# Editing a nanobody against PqqD

The binder covers a mixed surface on coenzyme PQQ synthesis protein D (PqqD) from Amycolatopsis xylanica: an exposed strand, nearby loops and a largely hydrophobic patch formed with the helices. All structures and outcomes here are computer predictions, with nothing measured at the bench.

Target sequence: MTMRLHADVSTAVTDYGTIMLDERSGRYWQLSPVGALVVEFLSEGKGIDDAIGSIVERFDVDESRARSDVNAFIGKLRSTGLVRT

Starting nanobody: QVQLVESGGGLVQTGDSLRLSCAASGRTFSANLMGWFRQAPGKERELVAAILSFNGITYYADFAKGRFTISRDNAKNMLYLRMSSLKPEDTAVYYCAASSSWLTSVEEEWFDYWGQGTQVTVSS

Folding the sequences together gives this model.
């Protein structure tokens, strides 16, 4: 099952990092560099496993740690209504 | 997993300065957002200031702008709040808070870890 950003959710790269904007509510959030990488994968229609693989490679963390952190992050995106199936 | 311990509170007079400290420890201290909240008697807890760990961007409540400075010492795992020109209205319990999430906001619900609080009392 592939997860995607909600149609009314966008991202913007600023001088100070990446933000996510929910255009429905006008709320915005800051993304860490690792979070921004995951969101980029989701916006490209790629799976969570691809994102985990990239994190392990780029940030020198073990897969189990990366998987746990990605799953927690996806949980927050889902509970906040920022992603769709 | 993350423990936060505040210190530096106390009784001061109007116009005084005070520096609050927050020691952070734990496995996931690479928290993306840390901040200070305060709660005066009979009021809701409110944001004072916050700082993003990865780029140092700061956020301040309107009442704190120009008077308070948030800073972080990553090497010591310390968060600071320097408060100057203190007023009786600043009397509150001050809480250190942190979020370990890659998605974060300055709203209280996005902070996962909280200290016990330190009392600041500003007399006339």
């Amino acid at each position: 099952m592939t997860m995607r950003l909600h149609a009314d959710v966008s991202t913007a790269v600023t001088d100070y990092g990446t933000i996510m904007l929910d255009e429905r509510s006008g709320r915005y959030w800051q993304l860490s560099p690792v979070g921004a990488l995951v969101v980029e994968f989701l916006s490209e229609g790629k799976g969570i496993d691809d994102a985990i693989g990239s994190i392990v490679e780029r940030f020198d963390v073990d897969e189990s740690r990366a998987r746990s952190d990605v799953n927690a992050f996806i949980g927050k995106l889902r509970s906040t209504g920022l992603v769709r199936t | 997993q993350v423990q936060l311990v505040e210190s530096g509170g106390g009784l001061v007079q109007t116009g005084d300065s005070l520096r609050l400290s927050c020691a952070a420890s734990g496995r996931t201290f690479s928290a993306n957002l840390m901040g200070w909240f305060r709660q005066a008697p009979g009021k809701e807890r409110e944001l004072v200031a916050a700082i993003l760990s990865f780029n140092g961007i700061t956020y301040y409540a309107d009442f704190a702008k120009g008077r308070f400075t948030i800073s972080r010492d990553n090497a010591k795992n310390m968060l600071y709040l320097r408060m100057s020109s203190l007023k009786p209205e600043d009397t509150a319990v001050y809480y250190c808070a942190a979020s370990s999430s890659w998605l974060t906001s300055v709203e209280e619900e996005w902070f996962d870890y909280w200290g016990q609080g330190t009392q600041v009392t500003v007399s006339s």

Numbering is sequential along each chain, not by an antibody scheme. The binder's CDR2 loop lies against target Tyr16 and the stretch from Gln30 to Pro33, while CDR3 follows the strand and reaches the helices. Each candidate is made from the running best and compared with it.

## Candidate 1: Glu107Gly

Glu107, in the binder's CDR3, forms a salt bridge with target Arg27. With glycine there, the candidate scores below the starting design. No reliable pose emerges. Glycine removes the charge and loosens the backbone, and either could be costly.

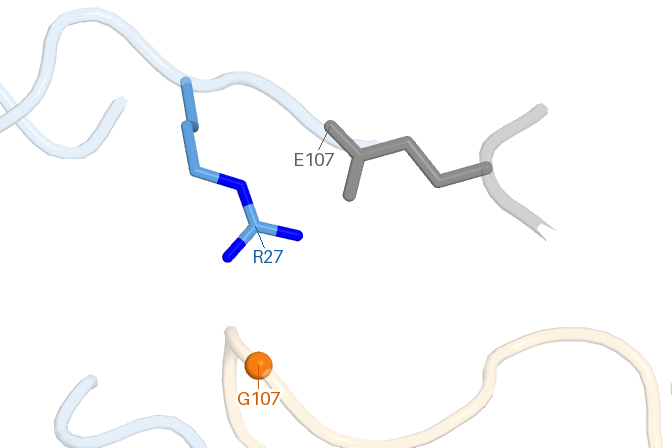
Glu107Gly, laid onto the earlier pose, beside target Arg27, with the old side chain gray, the new residue orange and the target blue. Dashes in these pictures mark polar contacts in a single prediction; a bond that most other predictions lack is treated as absent in the text.

## Candidate 2: Phe54Trp

Phe54 in CDR2 rests against target Leu31, Ser32 and Pro33. Tryptophan gives a better predicted binder, which becomes the running best. It keeps those contacts and adds target Gln30, so the larger ring probably covers this stretch more fully.

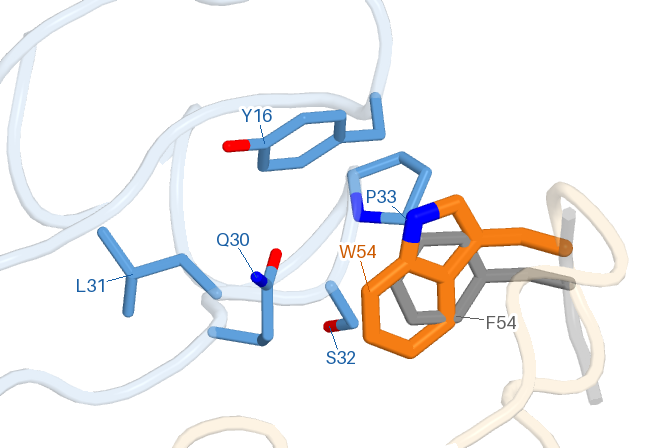
Phe54Trp with target Gln30, Leu31, Ser32 and Pro33.

## Candidate 3: Trp102Phe

Trp102 in CDR3 makes a backbone hydrogen bond with target Ser32 and nestles among target Val34, Gly35, Val38, Ile55, Asp69, Val70 and Phe73. The phenylalanine version ranks lower and cannot be placed with confidence. A smaller ring may leave this pocket less well filled.

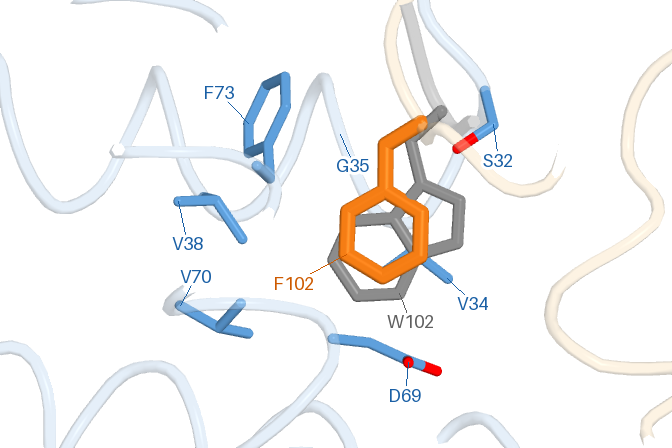
Trp102Phe among target Ser32, Val34, Val38, Val70 and Phe73.

## Candidate 4: Ser101Thr and Thr104Ser

In CDR3, Ser101 grazes target Lys76, and Thr104 pairs its backbone with target Gln30. The double edit is inferior by the score. Thr101 now leans on Lys76, Ser104 keeps the backbone bond, and binder Phe29 reaches target Val34. Binder Leu103 loses target Leu82, which may outweigh the gains, but neither edit can be blamed alone.

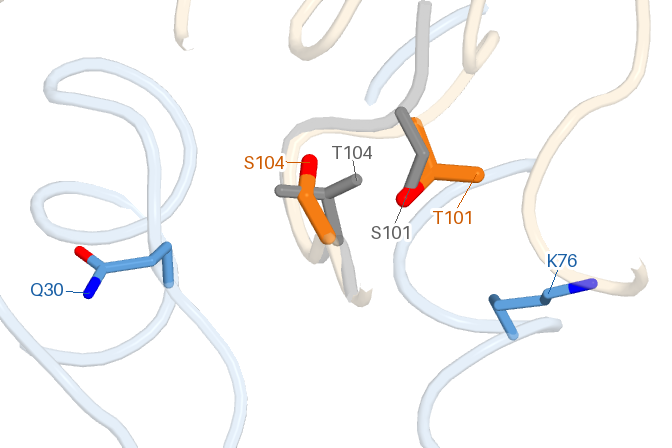
Ser101Thr and Thr104Ser with target Lys76 and Gln30.

## Candidate 5: Tyr59Gln

Tyr59 in CDR2 hydrogen-bonds to target Gln30. With glutamine, the candidate ranks about level with the running best, which stays in place. Gln59 only brushes target Tyr28, suggesting that the lost bond contributes little.

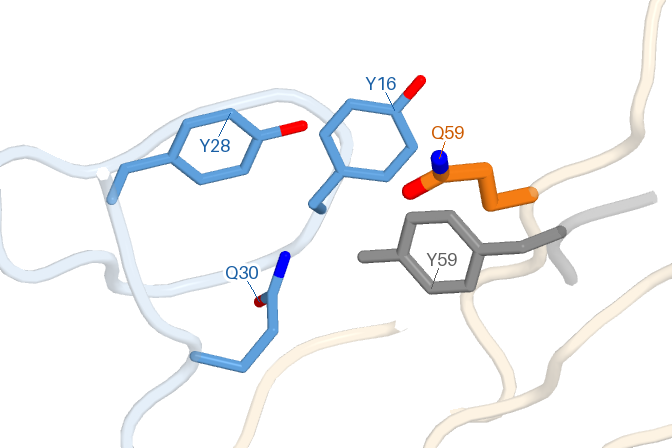
Tyr59Gln near target Tyr16, Tyr28 and Gln30.

## Candidate 6: Trp54Phe and Glu109Trp

Trp54 covers target Gln30 through Pro33, while Glu109 in CDR3 has only a glancing contact with target Arg27. This pair scores far below the running best, and its pose is uncertain. It undoes the earlier gain at 54 and replaces an acid near an arginine with a bulky ring, so both edits may contribute.

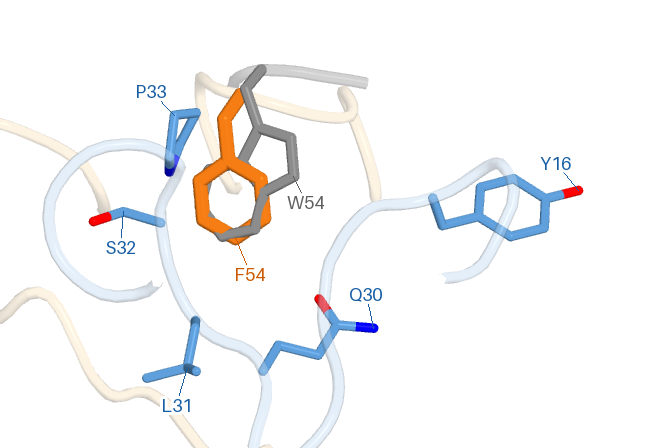
Trp54Phe beside target Gln30, Leu31, Ser32 and Pro33.

## Candidate 7: Asn55Leu

Asn55 in CDR2 touches target Tyr16 and hydrogen-bonds to its backbone. Leucine makes a much poorer predicted binder, with no dependable pose. Although similar in size, its side chain cannot form a hydrogen bond, which is the likely problem.

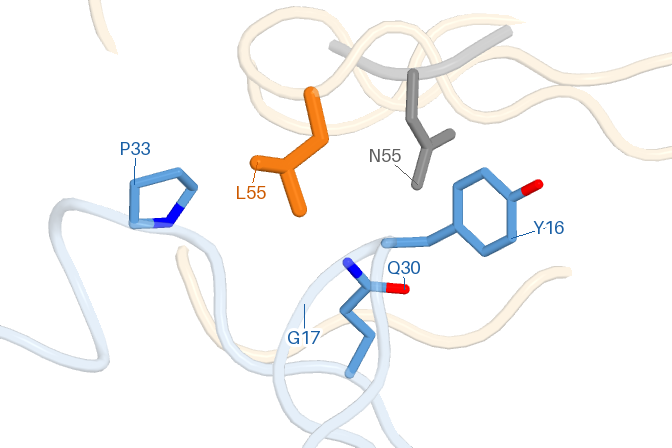
Asn55Leu near target Tyr16, Gly17, Gln30 and Pro33.

## Candidate 8: Trp102Ile

Trp102 occupies the pocket between target Val34 and Phe73. With isoleucine, the candidate ranks far lower, and the prediction settles on no clear pose. Greasiness alone seems insufficient: a short, branched side chain probably cannot fill the space as a flat ring does.

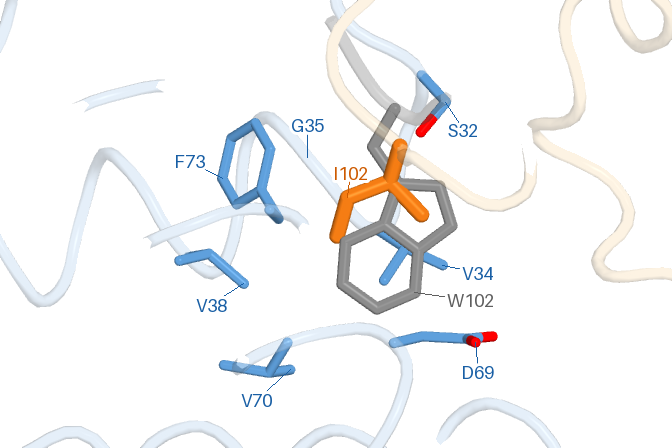
Trp102Ile among target Ser32, Val34, Val38, Val70 and Phe73.

## Candidate 9: Trp102Phe and Thr104Leu

Trp102 and Thr104 hold target Ser32 and Gln30 through backbone bonds, with the tryptophan ring in the pocket. The combination is superior by the score, and both edits are carried forward.

Both backbone bonds survive, and Leu104 also lies against Gln30. Phe102 keeps most of the pocket contacts but gives up target Val38 and Ile55. Binder Leu103 loses target Leu31, and binder Arg27 leaves target Arg65, ending a like-charge encounter.

Trp102Phe alone ranks lower on the same background, so Thr104Leu makes the difference, perhaps by steadying the loop along the strand. Whether it would also help alongside Trp102 is untested.

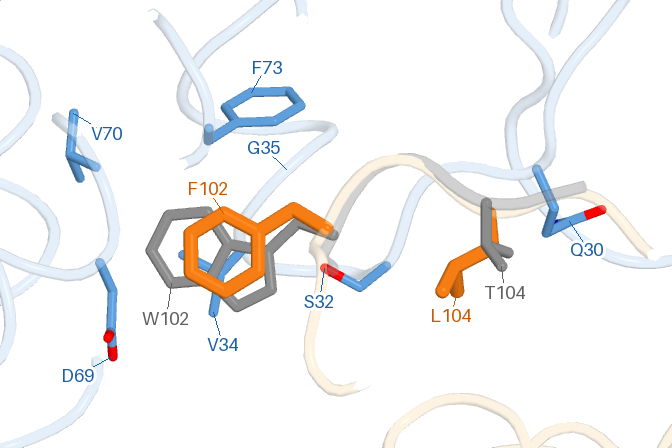
Trp102Phe and Thr104Leu with target Gln30, Ser32, Val34 and Phe73.

## Candidate 10: Asn55Ser

Asn55 still bonds to the backbone of target Tyr16. The serine candidate is far inferior by the score and has no trustworthy pose. Serine is polar but shorter. Taken with the leucine result, this suggests the position needs both hydrogen bonding and reach.

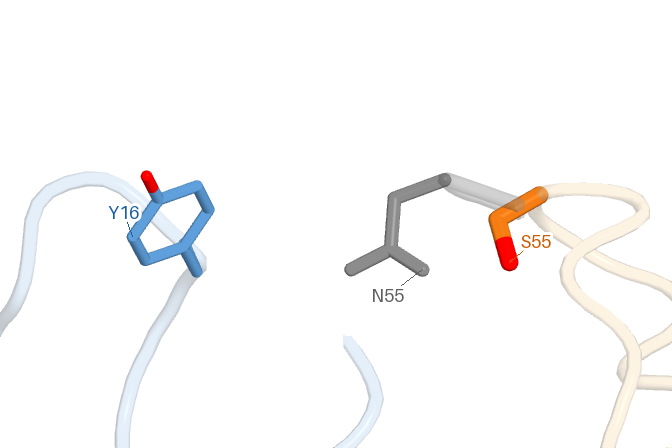
Asn55Ser beside target Tyr16.

## Candidate 11: Asn55Ser and Ile57Lys

These CDR2 residues share target Tyr16, Asn55 bonding to its backbone and Ile57 resting against it. Changing both scores far below the running best. Neither new residue keeps a steady contact, binder Leu52 loses target Gln30, and binder Trp54 loses target Leu31 and Pro33. CDR3 gains contacts, including target Val38 and Phe73, but these apparently cannot make up for a loosened CDR2.

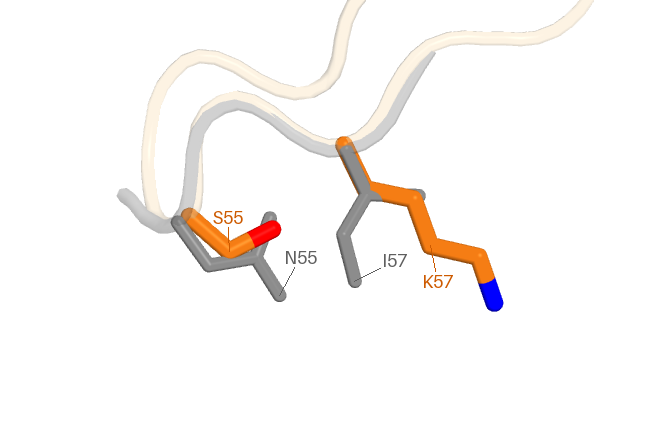
Asn55Ser and Ile57Lys, with the old binder laid onto the new pose and no target residue close enough to draw.

## Candidate 12: Ile57Lys and Ser101Gly

Ile57 leans on target Tyr16, whereas Ser101 has no steady partner in the running best. The result is a much poorer predicted binder. Gly101 gains a backbone hydrogen bond to target Ser32, and binder Tyr113 bonds to target Asp69. However, Lys57 finds no lasting contact, and Leu52 and Trp54 suffer the same losses as in the previous candidate. That pattern casts suspicion on the shared lysine without isolating it.

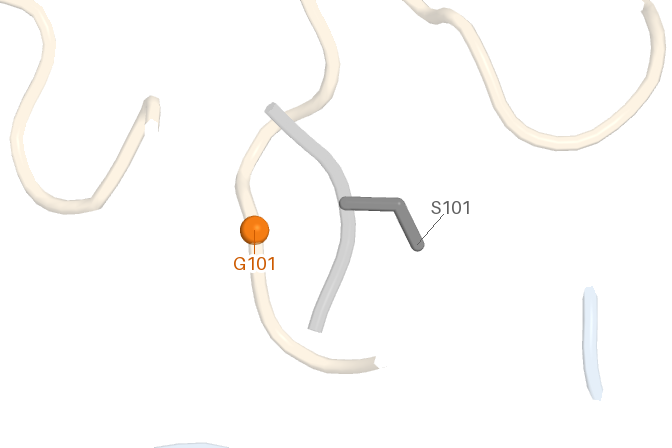
Ser101Gly, with no target residue close enough to draw.

## Candidate 13: Glu107Ser

Glu107 pairs with target Arg27. Serine here ranks far lower. It makes no stable contact, the pose shifts, and binder Phe102 no longer lies against target Ser32. Since glycine and serine both cost rank, the missing salt bridge is a likelier cause than flexibility alone.

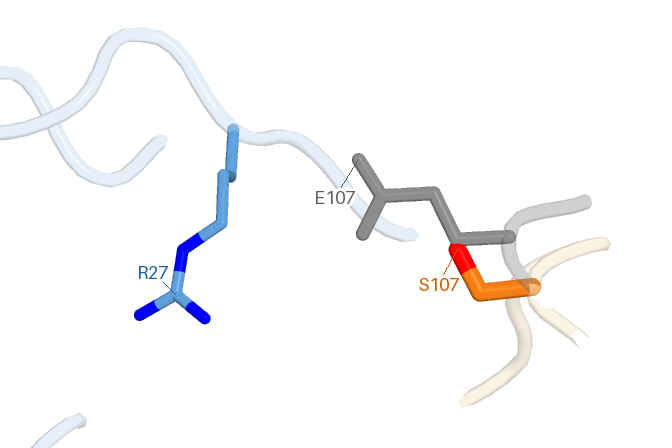
Glu107Ser beside target Arg27.

## Candidate 14: Leu103His and Trp110Tyr

In CDR3, Leu103 sits among target Trp29, Phe73, Leu77 and Leu82, while Trp110 covers target Trp29, Lys76 and Thr80. The edited design is far inferior by the score, and its placement is unresolved. Histidine brings polarity into a greasy site and tyrosine offers a smaller ring, so either could be responsible.

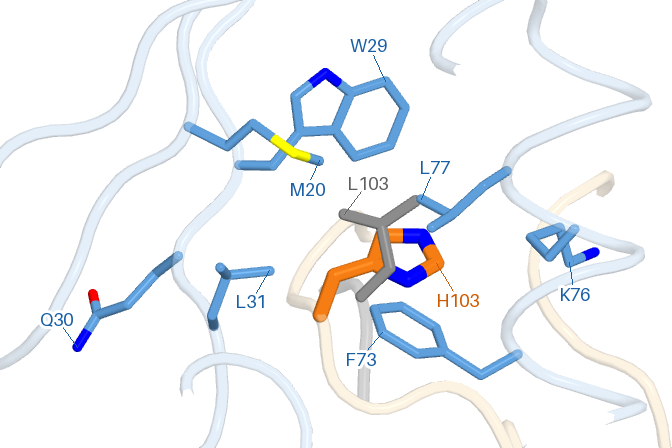
Leu103His among target Trp29, Leu31, Phe73 and Leu77.

## Candidate 15: Leu52Gln and Tyr59Trp

In CDR2, Leu52 lies against target Gln30, which Tyr59 now only skims. The pair scores far below the running best. Gln52 hydrogen-bonds to Gln30, and Trp59 has no steady partner. Binder Phe29 and Leu103 gain target Val34 and Leu31 respectively, while binder Phe102 loses its packing against target Ser32. An exposed hydrogen bond may be a poor trade for nonpolar contact, though the two edits cannot be separated.

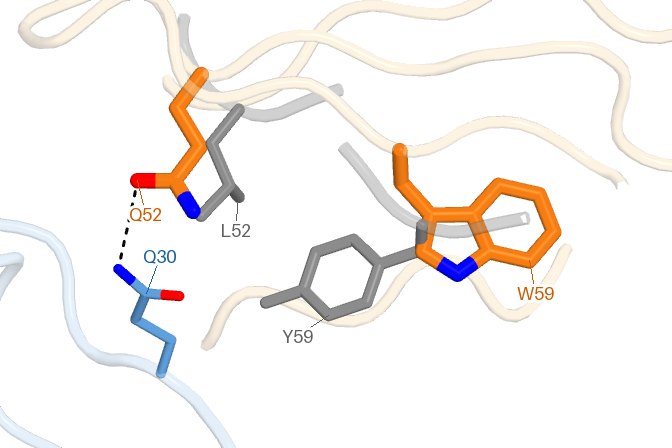
Leu52Gln and Tyr59Trp near target Gln30.

## Candidate 16: Ser53Thr

Ser53 in CDR2 makes no steady contact with the target. Threonine ranks higher and joins the running best. It has no steady contact either, and a salt bridge that binder Glu109 makes to target Arg27 in the preceding best disappears. The contacts do not explain the gain, though a branched side chain might stiffen the loop.

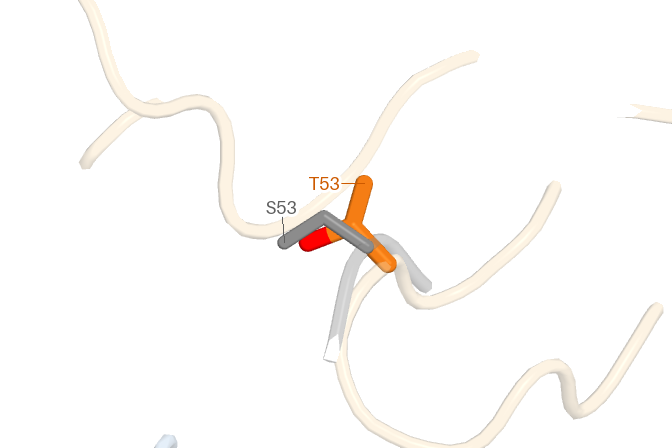
Ser53Thr, with no target residue close enough to draw.

## Candidate 17: Trp54Phe

Trp54 now touches target Leu31, Ser32 and Pro33. Returning to phenylalanine yields a much poorer predicted binder. The smaller ring keeps Ser32 and Pro33 but loses Leu31. This single edit supports the inference that the position benefits from tryptophan's breadth.

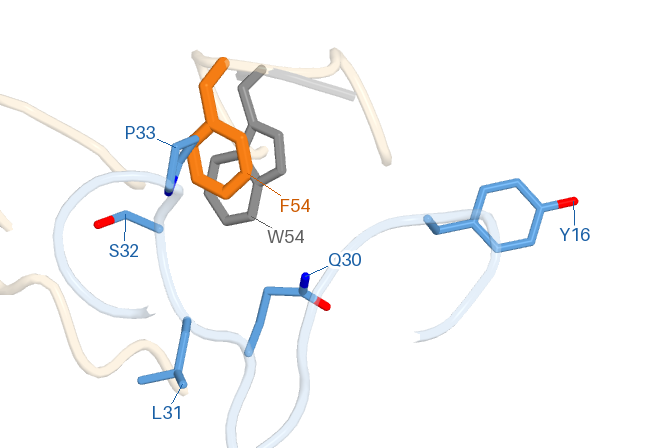
Trp54Phe with target Gln30, Leu31, Ser32 and Pro33.

## Candidate 18: Asn55Ser and Ile57Lys

Asn55 and Ile57 still meet target Tyr16, now with Thr53 nearby in the binder. On this background the pair ranks far lower, and no convincing pose is found. Thr53 apparently cannot compensate for losing the hold on Tyr16.

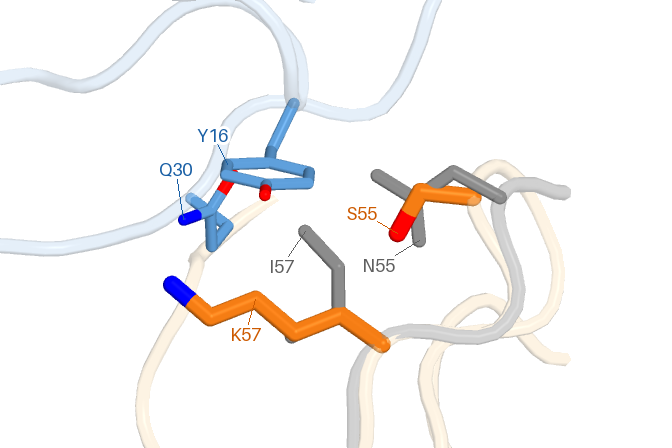
Asn55Ser and Ile57Lys, laid onto the earlier pose, near target Tyr16 and Gln30.

## Candidate 19: Leu104Ile and Ser105Arg

Leu104 meets target Gln30 through both backbone and side chain, and its CDR3 neighbor Ser105 grazes target Trp29. The candidate scores below the running best. Ile104 keeps the Gln30 contacts and adds target Ser32, while Arg105 lies against Trp29 and bonds to the backbone of target Tyr28. These gains do not explain the drop. Positive charge near target Arg27 is one possible cost.

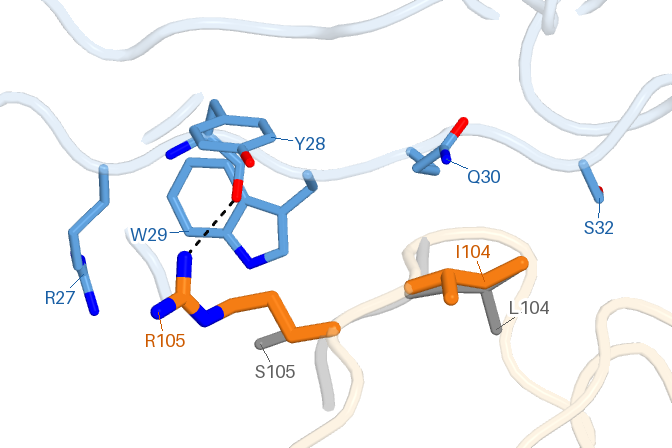
Leu104Ile and Ser105Arg along target Arg27, Tyr28, Trp29, Gln30 and Ser32.

## The final design

The overall best is candidate 16, carrying Ser53Thr, Phe54Trp, Trp102Phe and Thr104Leu. It ranks far higher than the start, and its predicted interface is moderately confident.

Final sequence: QVQLVESGGGLVQTGDSLRLSCAASGRTFSANLMGWFRQAPGKERELVAAILTWNGITYYADFAKGRFTISRDNAKNMLYLRMSSLKPEDTAVYYCAASSSFLLSVEEEWFDYWGQGTQVTVSS

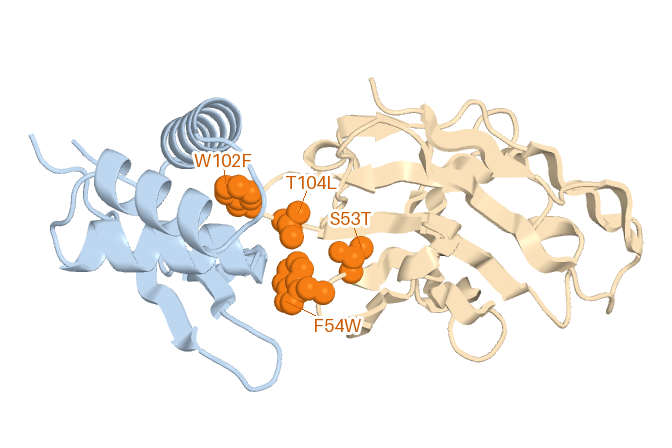
The final complex, with the target pale blue, the binder pale orange and side chains that differ from the start as orange spheres.

## What this target wants

In CDR3, the predictions favor an aromatic ring at 102, between target Val34 and Phe73, with phenylalanine succeeding when paired with Leu104. The backbones of 102 and 104 bond to target Ser32 and Gln30, and an acidic residue at 107 meets target Arg27. Leu103 and Trp110 cover the patch around target Trp29, although they are tested only together.

In CDR2, the predictions favor tryptophan at 54 over target Leu31 to Pro33, threonine at 53, and asparagine at 55 for the backbone of target Tyr16. Paired edits suggest keeping 52 and 57 nonpolar, while 59 tolerates glutamine.

The changes to avoid, by these predictions, are shrinking the ring at 54, putting isoleucine at 102, removing the charge at 107, and making 55 shorter or nonpolar. Extra contacts elsewhere do not appear to make up for loosening CDR2's hold on the target.